Client: A leucine on a helix, with a glutamate right beside it, marks our site on 6,7-dimethyl-8-ribityllumazine synthase from a Rickettsiales bacterium. The binder is a nanobody.

The target: MIKVKNLKILIIESNYYESITKKLFSGAKNVVKKMKSEYTKITVPGALEIPVVLERYKEKYDGFIILGCVIRGETTHFELVQKITAFEIYKIVHKNKLALGFGLLTVENISQAKERADTKKKNVGGNAAHVCFKMIKQLK

The starting nanobody: QVQLQESGGGLVQAGGSLRLSCAASGSPVSIYYNTWYRQAPGKQREWVATMTPFGTPYYASSVEGRFTLSRDNAKNTVYLQMNSLKPEDTAVYYCNLIRLSKHYWGQGTQVTVSS

Structure prediction before any mutation:
């Protein structure tokens, strides 16, 4: 009997732009299912909550997928989120040798977000999931 | 509920220094992103610096190397040391704590840098 390895994937999504994150999640979910793996999804209100969740669960899953969308607005909050979130996530990833697929969109407008999230176009959520699985394999 | 009190603003000559303080009550500062924003007249509010709950500071490029964040958890206070001040640094400076997509703001403290 051939045992299928059952990988446990954590998907952390910030759903501030819910219509965009639904498309990202759909792409990521399709890949996780094609790889015959399980996922748990944790939803947070914003991108700044992602690093704390990743730190909390870094030792409890085989791979991690980050999903979200940040669009430049009228305040400079975009620059804070853009600079800090990615740096803090990658610090945790590098220090702990985590397998990560990074699908946090940082874009200038909703049109860019829609194109990148669309599973029939850029499919960033699906591509993030593919990277996650590749990194699980490479970091063995 | 967290409440914030800024202090340390004032008038200073270019090249001078000021230290801003943000004393918090009602919640420990260490569970928040501890942030400073500033707003000059007629301009949009601008991010200046942030300390993460992990204790790592980050700075806007316009202030990096001149400004230093620190945090005293025992006094529940965040500090912004501002050195080599320029007239362009003139603004109202706001302490801001961020958690779960909620922002908590102080009342602001004026910093004026004369040439």

Consultant: Every structure and change in binding I describe is computed, and none is measured. Numbering runs sequentially along each chain, with no antibody scheme. All mutations are in the nanobody, and the reference is the best design so far.

Client: Is T50M/T52Y/F54H/T56W better than the reference, worse, or the same?

Consultant: Far worse, as predicted. These CDR2 positions originally reach target L80 and I84, E88, the P51 area and K91, respectively. The variant has no reliable pose. Three threonines become much larger, so crowding is plausible, but no single mutation can be blamed.

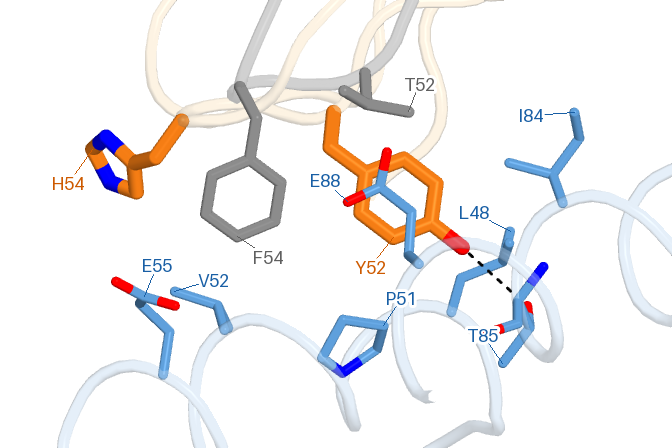
T52Y and F54H near target P51, I84 and E88, with old side chains gray, new ones orange and target residues blue. Dashes in these pictures mark polar contacts in a single prediction; the description keeps to bonds found in a majority of the models.

Client: True or false: T56K/Y58F/L100F/S101G changes binding very little.

Consultant: False; predicted binding deteriorates sharply, and no clear pose emerges. In the reference, binder T56 hydrogen-bonds to target K91, and binder Y58 to target E88. Lysine could repel the former, while phenylalanine lacks a hydroxyl for the latter. The two CDR3 mutations may also contribute.

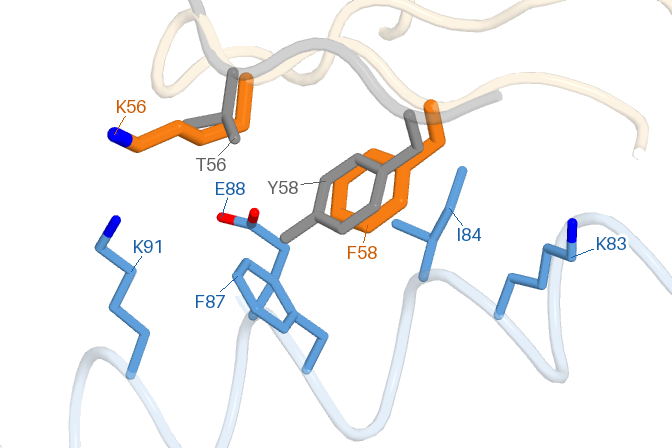
Y58F and T56K near target F87, E88 and K91.

Client: What's the likely effect of P28I/P57L?

Consultant: Likely a loss in binding. Neither position, in CDR1 and CDR2, steadily touches the target before or after, yet binder W47 and Y59 both lose hold of target K83. Perhaps one or both prolines help shape the loops.

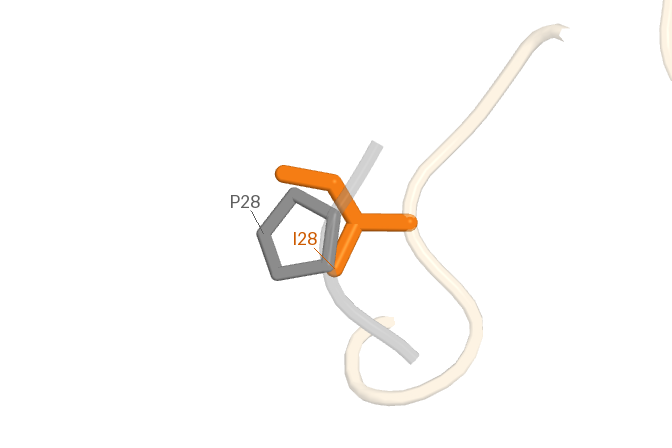
P28I, with no target residue close enough to draw.

Client: Give me a call on L100I: keep, cut, or indifferent?

Consultant: Cut; modelled binding worsens greatly. Binder L100, in CDR3, rests against target E49 and hydrogen-bonds to it through its own backbone. With isoleucine, no dependable pose remains. Branching right next to the backbone may disturb that arrangement.

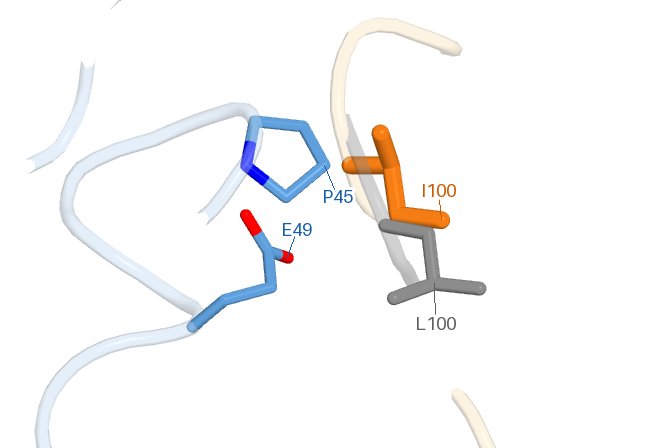
L100I beside target P45 and E49.

Client: Would swapping the reference for F54S/I98V/L100F/S101N improve our hit?

Consultant: Yes, a predicted improvement, making this the reference. Binder F100 keeps the backbone bond to target E49 and adds contact with P45. Binder N101 reaches target Y16 and bonds to the P45 backbone, though not to G46 as serine does. Binder V98 still meets target L48, while binder S54 gives up the target's P51, V52 and E55. Wider CDR3 coverage may outweigh that loss, but the credit is shared.

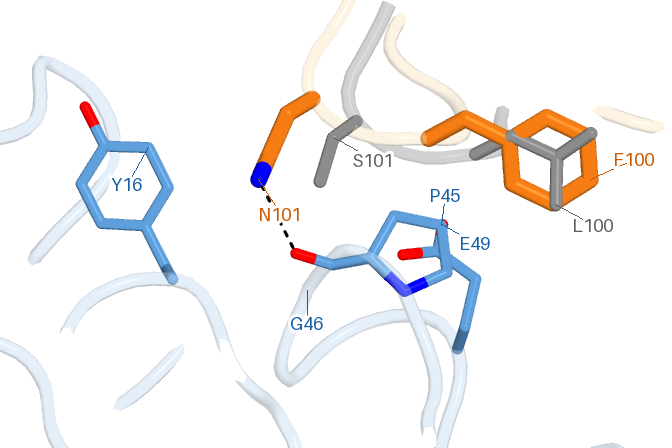
S101N and L100F against target Y16, P45, G46 and E49.

Client: If Y33V/S54D were made, would binding suffer?

Consultant: Yes, badly, by the prediction, with no convincing pose. Binder Y33, in CDR1, lies against target L48 and hydrogen-bonds to its backbone. Valine is short and has no hydroxyl. Aspartate at binder position 54 would also put a negative charge near target E88. Either could hurt.

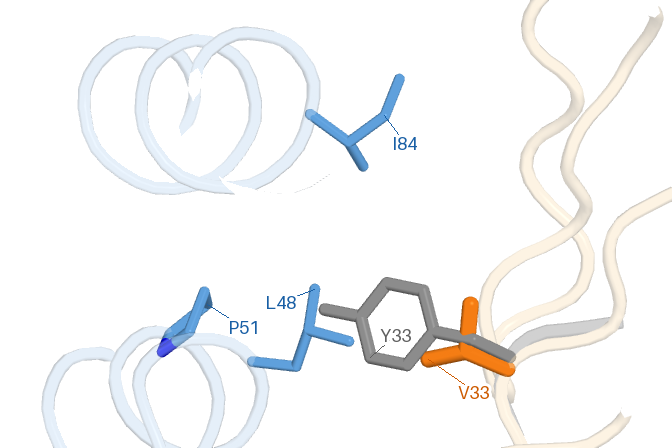
Y33V near target L48, P51 and I84.

Client: Is I31D/N34P/T52N/V98I better, worse, or the same?

Consultant: Predicted to be much worse. Binder N52 turns a packing contact with target E88 into a hydrogen bond, but binder I98 only grazes target L48, and binder F100 loses target P45. CDR1 positions 31 and 34 have no steady target contact either way, though the proline might distort the backbone beside binder Y33.

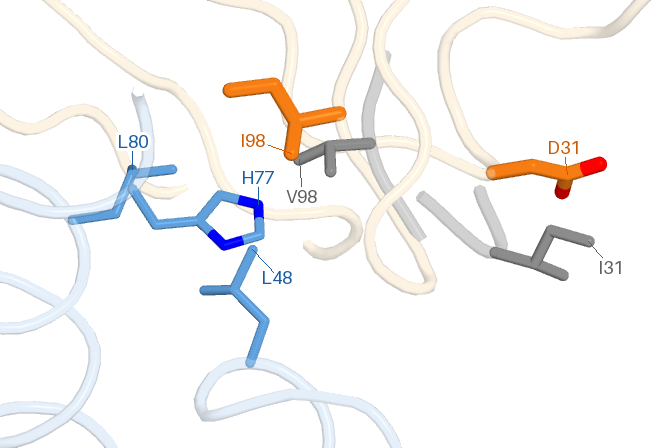
V98I and I31D, with target L48, H77 and L80.

Client: True or false: S54Q/Y58N/Y59S/R99I makes little difference.

Consultant: False; computed binding falls steeply and the pose becomes uncertain. Binder Y58 spans target I84, F87 and E88, which asparagine is probably too small to do. The other three positions have little or no target contact in the reference, so Y58N is the suspect, without proof.

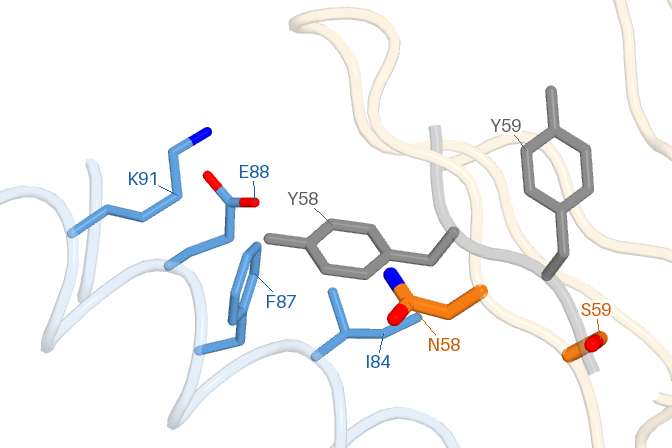
Y58N and Y59S near target I84, F87, E88 and K91.

Client: What should I expect from H103T?

Consultant: Likely a loss in binding. Binder H103, in CDR3, both presses against target H77 and hydrogen-bonds to it. Threonine keeps only the bond, suggesting the ring's surface matters. Binder V98 picks up target H77, but binder T50 loses target I84.

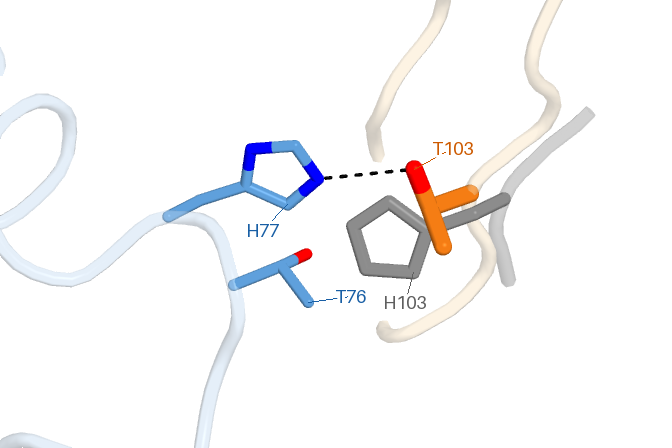
H103T beside target T76 and H77.

Client: Keep, cut, or indifferent on V98T?

Consultant: Indifferent; predicted binding is flat, so valine stays. Threonine is similar in shape but more polar, and only brushes target L48, where valine packs. Binder N101 trades its hydrogen bond to target P45 for packing, and binder W47 loses target I84. Position 98 seems to have some latitude.

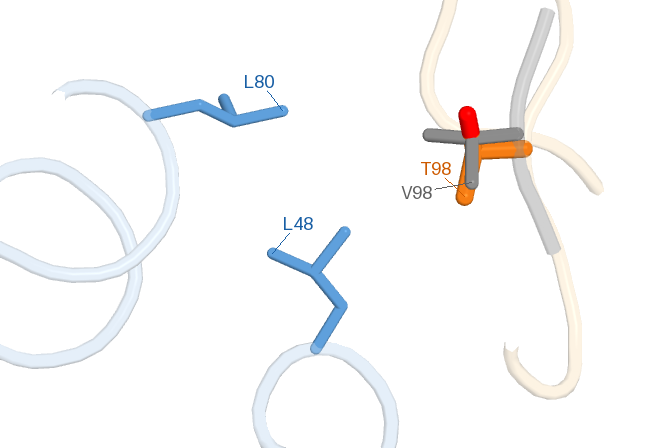
V98T near target L48 and L80.

Client: Would moving to F100N/N101L improve our hit?

Consultant: Yes, the model favors it, and it becomes the reference. Binder N100 retains phenylalanine's contacts with target P45 and E49, backbone bond included, so a ring appears unnecessary. Binder L101 forgoes a hydrogen bond but lies across target Y16, P45 and G46. A nonpolar side chain plausibly suits that loop patch, although neither mutation is tested alone.

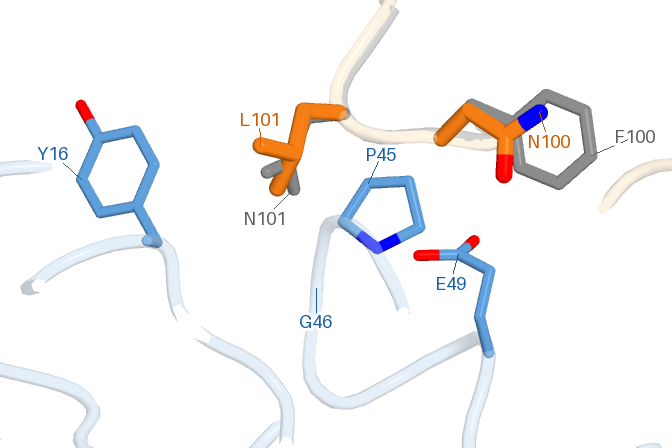
N101L and F100N against target Y16, P45, G46 and E49.

Client: Would binding suffer with Y33D/Y58L/R99Q/L101V?

Consultant: Yes, it is expected to suffer severely, and no trustworthy pose is found. The binder loses the tyrosine on target L48 and the tyrosine on target I84, F87 and E88, while its side chain over target Y16 shortens. With so much altered, the causes cannot be separated.

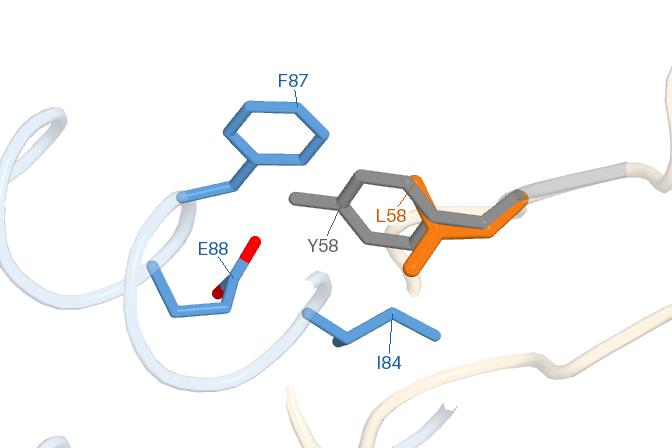
Y58L laid onto the earlier design's pose, near target I84, F87 and E88.

Client: And T52G: better, worse, or the same?

Consultant: Better in the prediction, so it is the new reference. Threonine's contact with target E88 disappears, and binder S54 now hydrogen-bonds to E88. Binder Y33 gains target I84 while losing its bond to the L48 backbone, and binder T50 lets go of I84. Removing the side chain may give its neighbors room to settle.

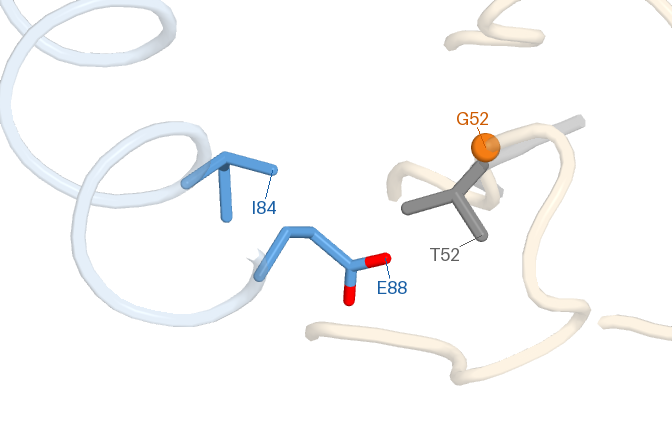
T52G near target I84 and E88.

Client: True or false: Y33L/N100M leaves binding nearly unchanged.

Consultant: False; modelled binding drops heavily, leaving no credible pose. Binder Y33 bridges target L48 and I84, and leucine may lack the reach despite being hydrophobic. Methionine replaces the binder asparagine on target P45 and E49, so it could share the blame.

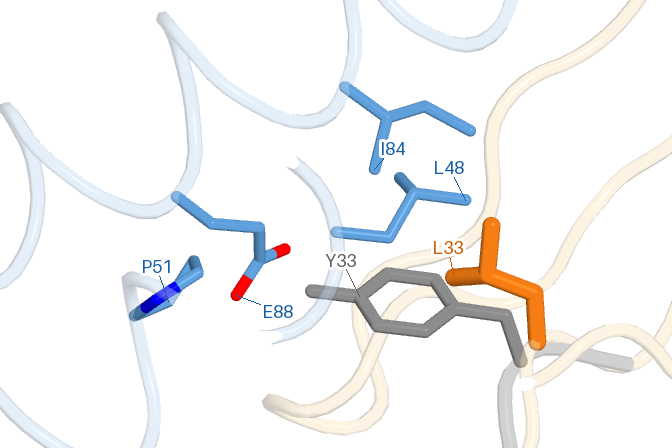
Y33L among target L48, P51, I84 and E88.

Client: What's the likely effect of T35V?

Consultant: Likely no real change, so threonine stays. Either residue at this CDR1 position just skims target L80. Binder V98 gains contact with target L48, and binder H103 with target T76, without a net predicted benefit.

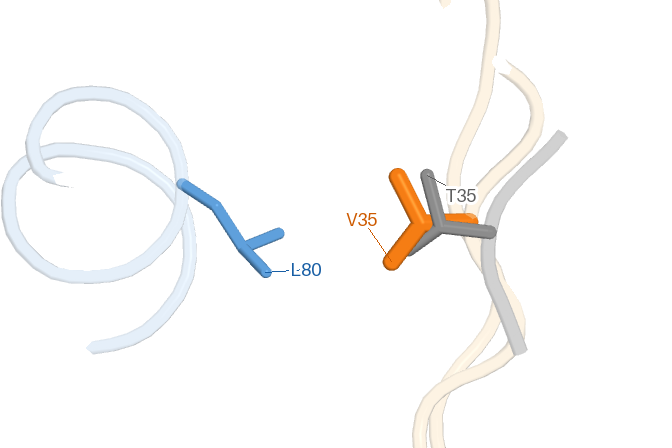
T35V near target L80.

Client: Which design comes out best?

Consultant: The one carrying T52G/F54S/I98V/L100N/S101L relative to the start. It is predicted to bind far better than the starting nanobody, with moderate confidence in its interface.

Its sequence: QVQLQESGGGLVQAGGSLRLSCAASGSPVSIYYNTWYRQAPGKQREWVATMGPSGTPYYASSVEGRFTLSRDNAKNTVYLQMNSLKPEDTAVYYCNLVRNLKHYWGQGTQVTVSS

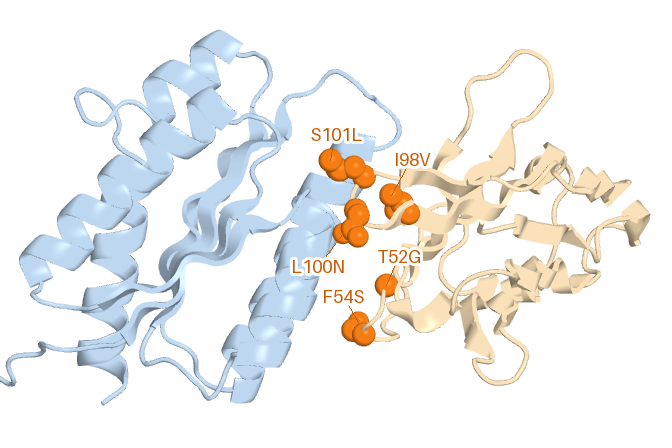
The final complex, target pale blue and binder pale orange, with side chains that differ from the start as orange spheres.

Client: So what does this target want from a binder?

Consultant: Along the helices, the predictions favor tyrosine at binder position 33, over target L48 and I84, and at 58, over target I84, F87 and E88. Every variant replacing either fares badly, though always alongside other mutations. They favor glycine at binder 52, with small hydroxyl side chains at 54 and 56 bonding to target E88 and K91.

In CDR3, they favor a residue at 100 that preserves the backbone bond to target E49, as asparagine does, together with leucine at 101 over target Y16, P45 and G46. Histidine at binder 103 supplies a ring against target H77.

They argue against isoleucine at binder 100, threonine at 103, and replacing both loop prolines at 28 and 57. Less certainly, they discourage added bulk in CDR2 and like charges facing target E88 or K91.